Researcher: The target is a peptidase inhibitor family I36 protein from Saccharomonospora.

Target sequence: MRVAKRLSMAMVPVLAVLLGTGTSAAHADTDGQEAPQPRSSAAIQQEVLRSGTNFGTVTVGRGFDRCPSGYLCLFTDRRGGGHMAYFKWASPNLTHQNINNRTSSHWNRTHYNFRSYMRTHYTGESMLLPPGANGLDLNWGSYEDMISSVRSVRPRRDAHEQQ

Starting minibinder: DDDMTEDDKELMKIELELFKLIFQLQRLIKKIKKHGMTKKAKKQARKLIKQFKIIVKKVGNKGSRARNLAQFAINYAKQLLKEAEQ

The two are predicted to dock like this:
């Protein structure tokens, strides 16, 4: 019997928790750290963008709007809910982002295609994840889809460079 | 490998068409939730079913994940229409 793809998550980059304090943070009076406040999607995006990482995870907040511009984002719940994993270029093994077999929605906020694969290291059956103006639920016909790796697709050198 | 085969290019074109239809279906579902199953929404659902059926034929065995998604979208849109008849 096949074991579910529940592998160790030790290699996943951890997104630091952003403590939002509004205009007080803009004046740097947050040096004393108050009680944590709910993080906005904008704050989540800015922290990821500031870090400059190629991939990682976010376990706080909700909604598609957590997805930073320039990233592919995969979500464990519909409508961009739950755990968010983000990727600039690729991940050879989605167990490192704790999202293997759990992707229910996605948003490709890049200007290039990704391809999702059922096995690690870009093997097995696959499906395109094109850019979109908004997030999309993936669970419609993918009940047994095991997205295990993703990577960018390189057709833009031939088809789209004239823009 | 940077070069795609002709079969890979064809599948990708079909997948792009598929996702355009998927986005249209997602917008239609939102409209139905907000305004109900109007006459215009029924017409659009039937049109999408025809278009998804064309995708299923084009994809054939080239991409089972794309075919399964298109078939699920067909079934979903048919169920929306069936529920509206009650």
């Amino acid at each position: 019997m096949r074991v579910a793809k529940r592998l160790s998550m030790a290699m996943v980059p951890v997104l630091a928790v952003l403590l939002g304090t509004g205009t007080s943070a803009a004046h740097a009076d947050t040096d004393g750290q108050e009680a944590p406040q709910p993080r906005s999607s904008a704050a989540i995006q800015q922290e990821v963008l500031r870090s400059g990482t190629n991939f990682g995870t976010v376990t706080v907040g909700r909604g598609f709007d957590r997805c930073p511009s320039g990233y592919l984002c995969l979500f464990t719940d519909r409508r961009g809910g739950g755990h968010m994993a983000y990727f600039k270029w690729a991940s050879p093994n989605l167990t490192h982002q704790n999202i293997n077999n759990r992707t229910s929605s996605h948003w490709n906020r890049t200007h290039y295609n990704f391809r999702s694969y059922m096995r690690t290291h870009y093997t097995g059956e696959s499906m395109l994840l094109p850019p979109g103006a908004n997030g999309l639920d993936l669970n419609w016909g993918s009940y047994e889809d095991m997205i295990s790796s993703v990577r960018s697709v390189r057709p833009r050198r031939d088809a789209h460079e004239q823009q | 490998d940077d070069d795609m085969t002709e079969d890979d290019k064809e599948l990708m074109k079909i997948e792009l068409e598929l996702f355009k239809l998927i986005f249209q279906l997602q917008r239609l579902i939102k409209k139905i939730k907000k305004h109900g199953m109007t006459k215009k929404a029924k017409k659009q659902a039937r049109k999408l079913i025809k278009q998804f059926k064309i995708i299923v034929k084009k994809v054939g065995n080239k991409g089972s994940r794309a075919r399964n998604l298109a078939q699920f979208a067909i079934n979903y849109a048919k169920q929306l229409l069936k529920e509206a008849e009650q």

Modeller: All structures and changes in binding here are computed, not measured.

Researcher: True or false: the binder mutations Lys9→Leu, Phe19→Trp and Phe23→Tyr would favor binding.

Modeller: True, as predicted, and this mutant becomes the current lead. In the first helix, Trp19 keeps phenylalanine's contacts with target Met127, Pro130 and Leu136 and adds His106, Leu128 and Leu129. Its ring also carries an NH, and it hydrogen-bonds to the Leu128 backbone. Tyr23 trades some packing for a hydrogen bond to the target's Asn134 backbone, while Leu9 only grazes the target. Both aromatics plausibly help.

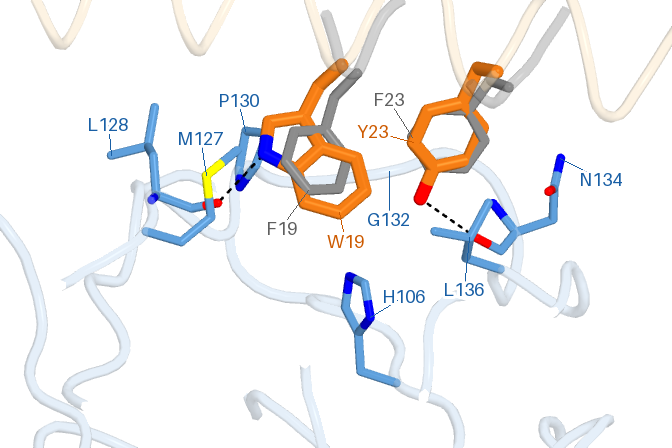
Phe19→Trp and Phe23→Tyr near target Leu128, Pro130 and Asn134, with old side chains gray, new ones orange and target residues blue. Throughout, dashed lines are the polar contacts of just the one model drawn; the description keeps to bonds found in a majority of the models.

Researcher: If the current lead acquires Gln44→Lys, Ser64→Pro and Leu80→Met, which way does binding move?

Modeller: Probably nowhere in the model, so the lead stands. Pro64, in the third helix, replaces serine's hydrogen bond to target Glu125 with packing, suggesting that bond is dispensable. Positions 44 and 80 make no lasting target contact.

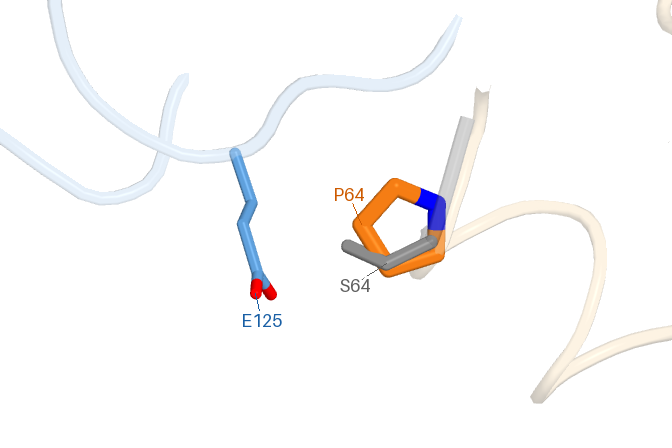
Ser64→Pro beside target Glu125.

Researcher: Could Glu6→Asp, Gln26→Glu and Phe72→Tyr cost the binder some grip?

Modeller: No, the predicted grip stays about the same, and none is kept. Glu26 still rests on target Leu136 but, lacking glutamine's amide donor, loses the backbone hydrogen bonds to Gly135 and Asp137. Tyr72 touches target Gly141 instead of Trp140, and Asp6 stays clear.

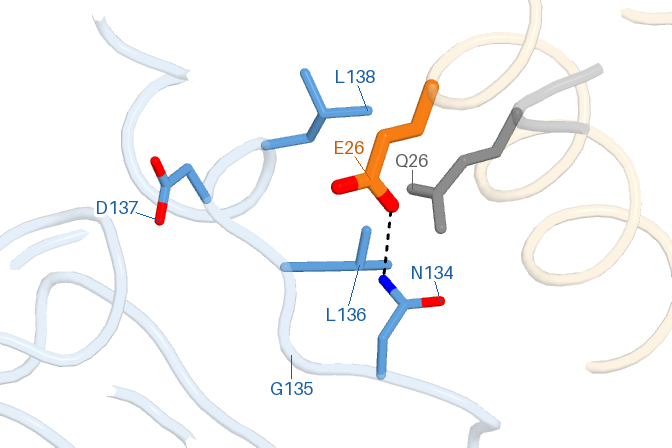
Gln26→Glu near target Gly135, Leu136 and Asp137.

Researcher: Describe the change in predicted affinity from Leu9→Tyr, Leu25→Arg and Gln26→Glu.

Modeller: It falls sharply, and no reliable bound arrangement emerges. Glu26 was just tolerated, which points toward the other two. Leu25 lies against target Trp140, so arginine may spoil a hydrophobic contact, though Tyr9 cannot be excluded.

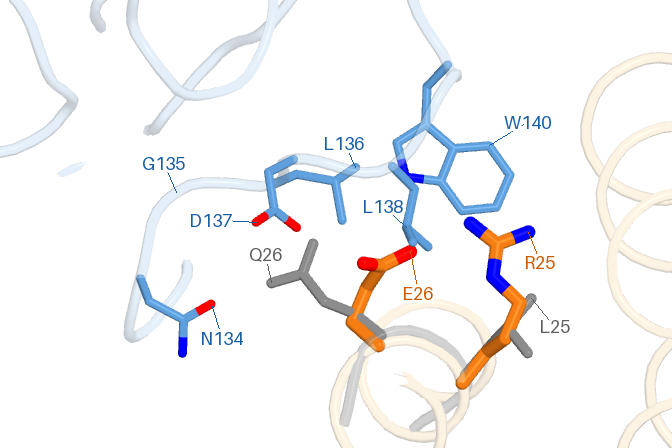
Gln26→Glu and Leu25→Arg, overlaid on the lead's pose, near target Leu136 and Trp140.

Researcher: True or false: Met4→Ile, Met12→Trp and Arg65→Lys would favor binding.

Modeller: False; they are predicted to disfavor it strongly. Trp12 reaches beyond target Leu128 to Arg115 and Val153, Lys65 gains a salt bridge to target Glu125 but loses Ser126, and Ile4 loosens from target Arg156. The binder shifts position, perhaps to accommodate the bulky tryptophan. New contacts need not mean a better fit.

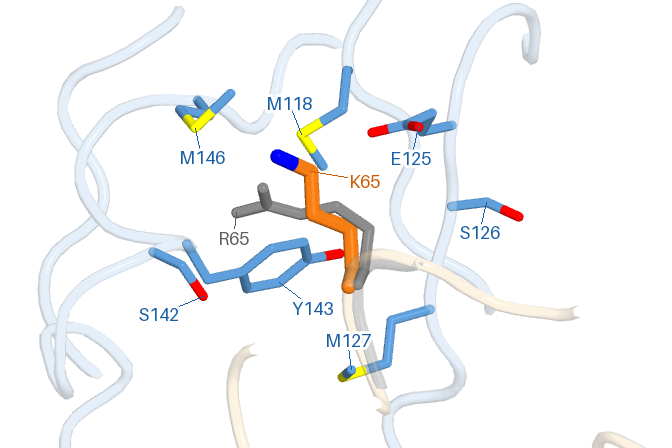
Arg65→Lys near target Glu125, Met127 and Tyr143, with the old binder overlaid on the new pose.

Researcher: Suppose the lead takes Met4→Leu, Trp19→Phe and Gln26→Ala. Where does binding go?

Modeller: Steeply downward in the prediction, with no dependable pose. Phenylalanine cannot make Trp19's hydrogen bond to target Leu128, and alanine cannot make those of Gln26. The starting design docks with Phe19, so the combined losses may be what matters.

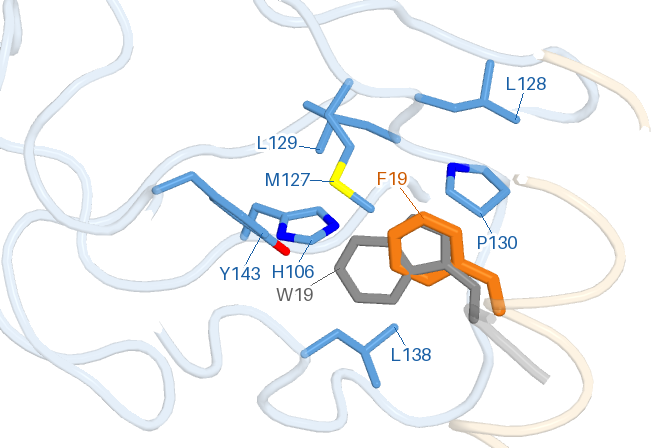
Trp19→Phe near target His106, Leu128 and Pro130.

Researcher: Could Glu15→Lys, Gln26→Val, Arg65→Asn and Ala73→Gly weaken the hold?

Modeller: Yes, the modelled hold weakens greatly, and the placement is uncertain. The lead's Glu15 forms a salt bridge with target Arg115, which lysine would likely repel. The mutant also changes two other contact residues and puts flexible glycine in a helix, so the blame may be shared.

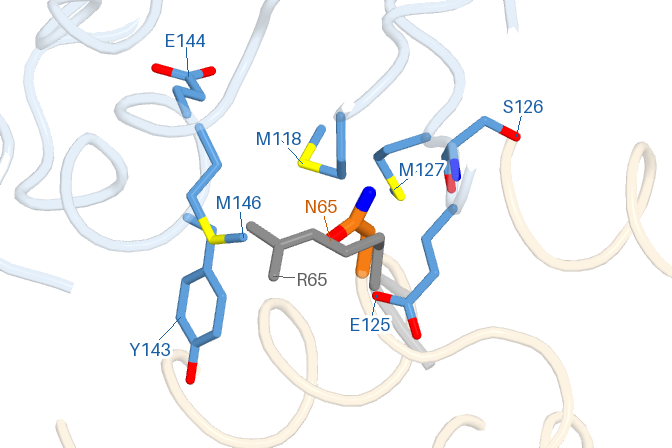
Arg65→Asn, overlaid on the lead's pose, near target Glu125, Met127 and Tyr143.

Researcher: What happens to predicted affinity with Glu6→Gln, Leu16→Gln and Leu69→Lys?

Modeller: It drops a long way. Gln16 keeps target Leu128 but loses Pro130. Lys69 leaves target Tyr143 for Met127 and a hydrogen bond to the Leu138 backbone, while position 6 remains out of contact. Replacing two leucines with polar residues probably suits this greasy surface poorly.

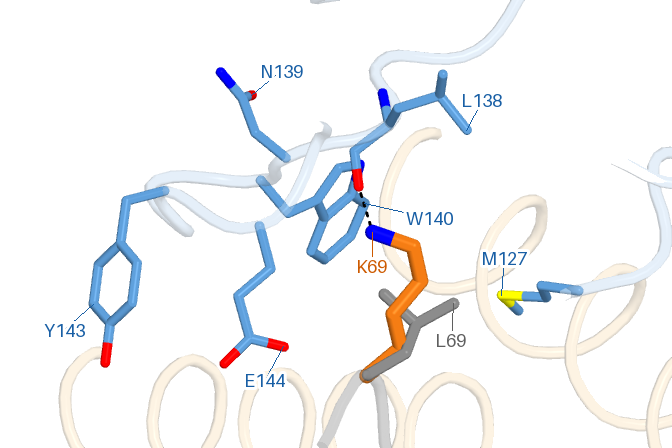
Leu69→Lys near target Met127, Leu138 and Tyr143.

Researcher: True or false: Gln26→Glu, Arg65→Val and Tyr76→Lys would improve on the lead.

Modeller: True, by prediction, and this is now the current lead. Compact Val65 gives up target Met118 but keeps Glu125, Ser126, Met127 and Tyr143. Glu26 again loses its backbone hydrogen bonds, and Lys76 has no stable contact. Valine may cover that patch with less flexibility to lose, but the contacts do not really explain the gain.

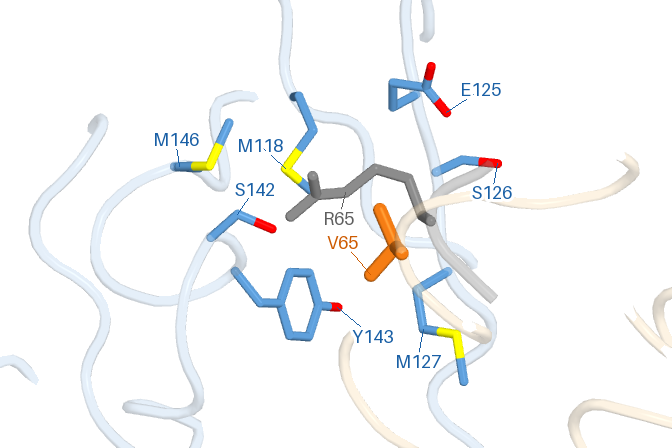
Arg65→Val near target Glu125, Ser126, Met127 and Tyr143.

Researcher: If it acquires Asp8→Glu, Ser64→Pro, Phe72→Tyr and Ala77→Leu, which way does binding move?

Modeller: It is expected to stay flat, so the lead is unchanged. Tyr72 keeps target Trp140 and adds Gly141, and Pro64 again rests on target Glu125. The other two sit outside the interface.

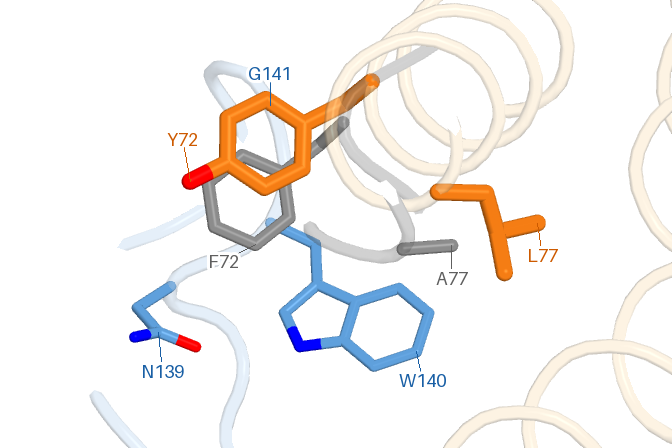
Phe72→Tyr and Ala77→Leu with target Trp140 and Gly141.

Researcher: Could Asp7→Glu, Gly63→Ser and Ser64→Pro loosen the grip?

Modeller: No, the computed grip is much as before, and these are set aside. Ser63, in the loop before the third helix, merely brushes target Ser126. Pro64 makes its usual swap at target Glu125, and Glu7 makes no contact.

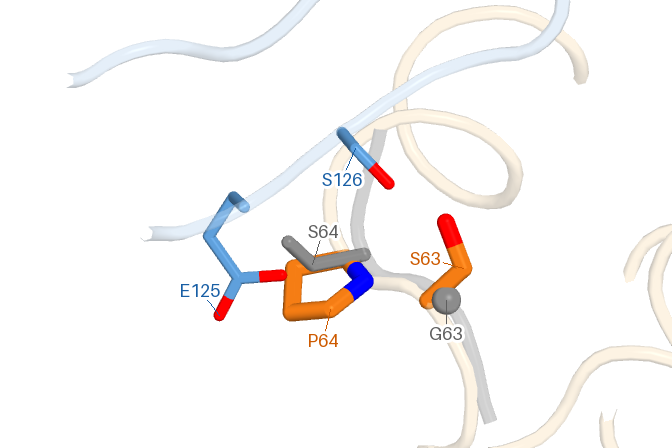
Ser64→Pro and Gly63→Ser beside target Glu125 and Ser126.

Researcher: How does predicted affinity respond to Asp2→Tyr, Glu26→Phe and Ala66→Leu?

Modeller: It falls heavily. Phe26 adds target Trp140 to its Leu136 contact, Leu66 still meets target Met127, and Tyr2 loses a faint contact. However, binder Glu15 loses Met127 and neighboring contacts rearrange, so leucine may crowd a spot that fits alanine.

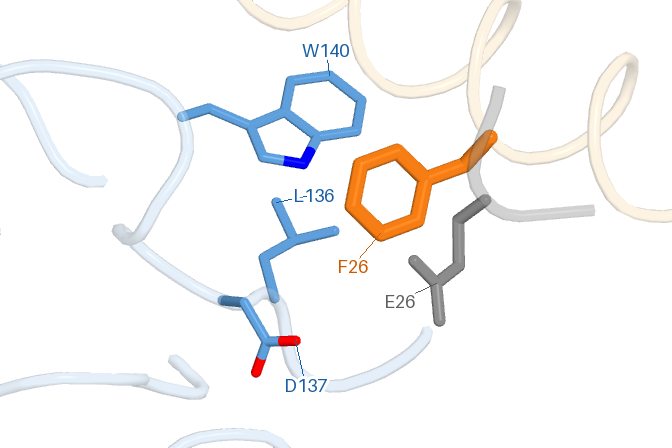
Glu26→Phe near target Leu136 and Trp140.

Researcher: True or false: Asp2→Asn, Tyr23→Glu and Ala66→Val would favor binding.

Modeller: False; the predicted loss is large. Glu23 loses tyrosine's hydrogen bond to the target's Asn134 backbone and scarcely reaches Leu136. Val66 stays on target Met127, and Asn2 skims Arg156. Losing the ring probably hurts, though this is also another setback involving a larger residue at 66.

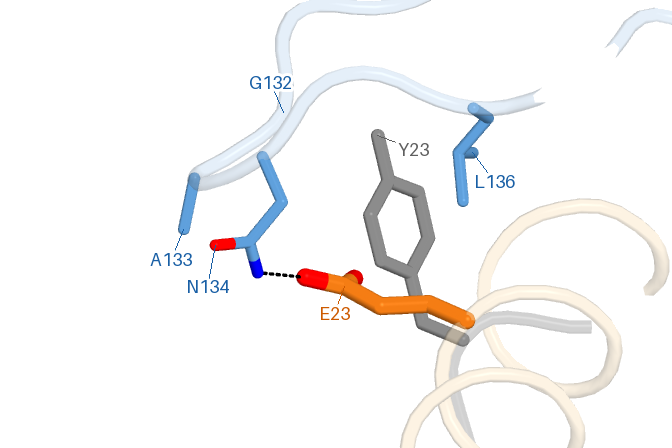
Tyr23→Glu near target Asn134 and Leu136.

Researcher: With Glu15→Lys, Leu16→Ile and Phe72→Val, where does binding head?

Modeller: Far downward in the model, without a trustworthy pose. Lys15 again puts a positive charge where glutamate pairs with target Arg115. Isoleucine may also disturb Leu16's fit against target Leu128 and Pro130, and valine may fall short of Trp140.

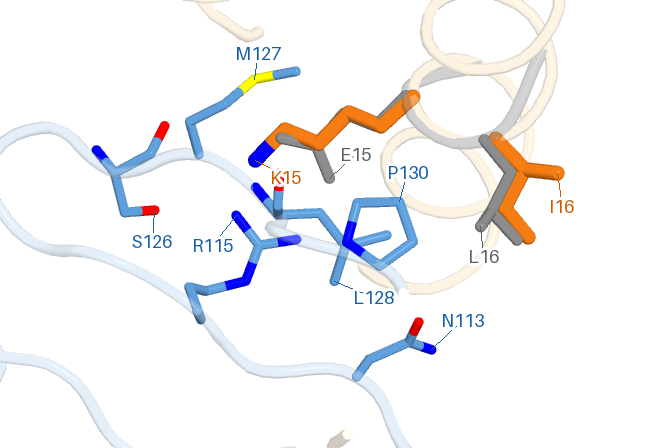
Glu15→Lys and Leu16→Ile, overlaid on the lead's pose, near target Arg115, Leu128 and Pro130.

Researcher: Could Glu15→Arg, Ile22→Leu and Leu69→Ile cost any grip?

Modeller: Yes, a great deal by prediction, and no convincing complex forms. The lead's Ile22 and Leu69 both touch target Trp140, but their replacements are chemically conservative. Charge reversal opposite target Arg115 is the likelier cause, although it is never tested alone.

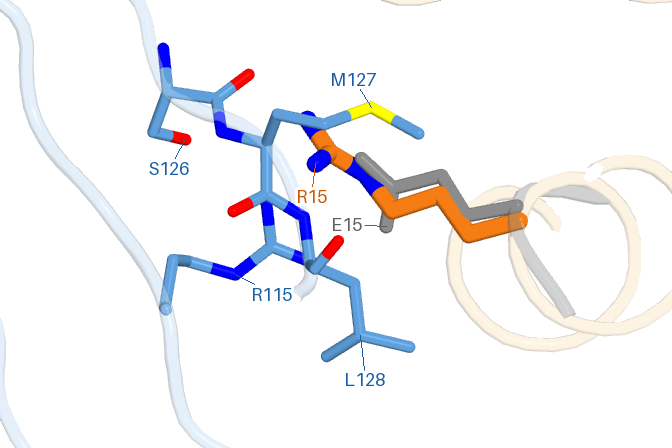
Glu15→Arg, overlaid on the lead's pose, near target Arg115 and Leu128.

Researcher: Describe the change in predicted affinity from Asp8→Glu, Ser64→Pro, Phe72→Lys and Asn75→Asp.

Modeller: It rises, making this mutant the current lead. Lys72 keeps target Trp140 and extends along Gly141 and Ser142, while binder Leu69 gains target Leu138 and binder Lys76 gains Trp140. Lysine's long carbon chain can pack while its charge stays in water. Pro64 and Glu8 appeared in neutral mutants, so Lys72 may be responsible, perhaps helped by Asp75, which is off the interface.

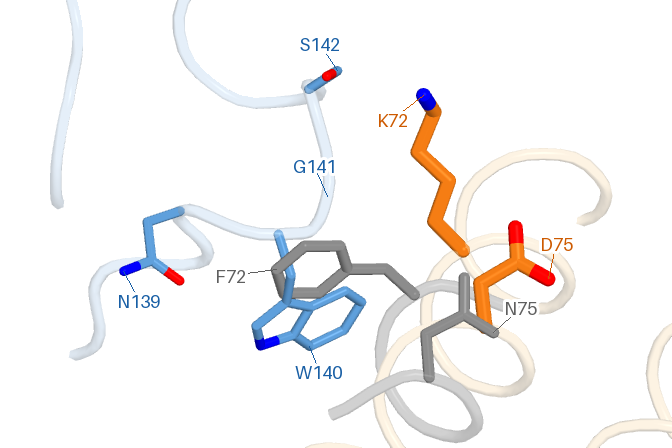
Phe72→Lys and Asn75→Asp with target Trp140, Gly141 and Ser142.

Researcher: True or false: Glu6→Pro, Trp19→His and Pro64→Ser would favor binding.

Modeller: False; predicted binding weakens. His19 keeps the hydrogen bond to target Leu128 and contacts with Met127 and Pro130, but loses His106, Leu129, Leu136, Leu138 and Tyr143. Ser64 regains its bond to target Glu125, and Pro6 makes no contact. Tryptophan's breadth seems to matter beyond its hydrogen bond.

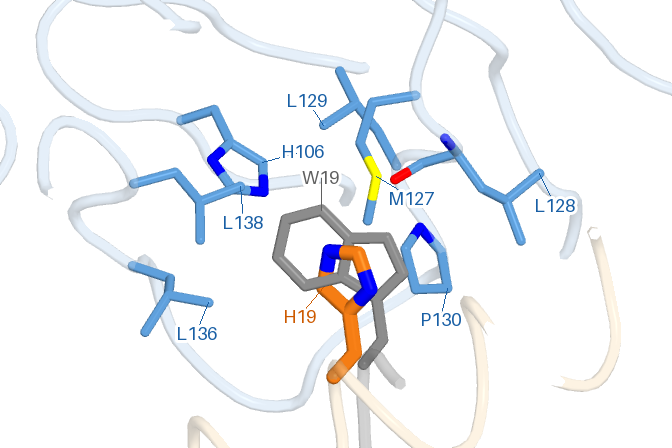
Trp19→His near target His106, Leu128, Pro130 and Leu136.

Researcher: Which design comes out best?

Modeller: The current lead, with a confidently modelled interface and far better predicted binding than the start. It carries Asp8→Glu, Lys9→Leu, Phe19→Trp, Phe23→Tyr, Gln26→Glu, Ser64→Pro, Arg65→Val, Phe72→Lys, Asn75→Asp and Tyr76→Lys.

Final sequence: DDDMTEDELELMKIELELWKLIYQLERLIKKIKKHGMTKKAKKQARKLIKQFKIIVKKVGNKGPVARNLAQKAIDKAKQLLKEAEQ

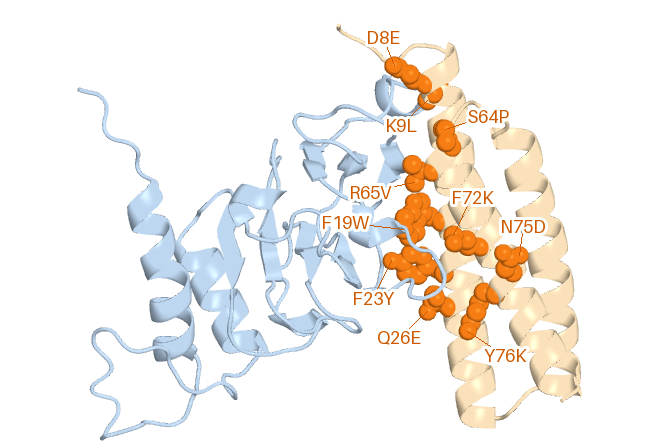
The final complex, with the target pale blue, the binder pale orange and side chains that differ from the start as orange spheres.

Researcher: What does this target want from a binder?

Modeller: The predictions favor two helices covering a largely hydrophobic surface. On the first helix, they favor tryptophan at 19 spanning target Met127 to Pro130, glutamate at 15 facing Arg115, and tyrosine at 23 reaching the Asn134 backbone. Aliphatic residues suit 12 and 16 against target Leu128, and 22 and 25 against Trp140.

On the third helix, they favor compact Val65 and Ala66 over target Met127, Leu69 against Leu138 and Tyr143, and lysines at 72 and 76 along Trp140. Position 64 accepts serine or proline, and 26 accepts glutamine or glutamate.

Since mutations always come in groups, the warnings are inferences: avoid positive charge at 15, a smaller ring at 19, an acid at 23, polar residues at 16, 25 or 69, and extra bulk at 12 or 66.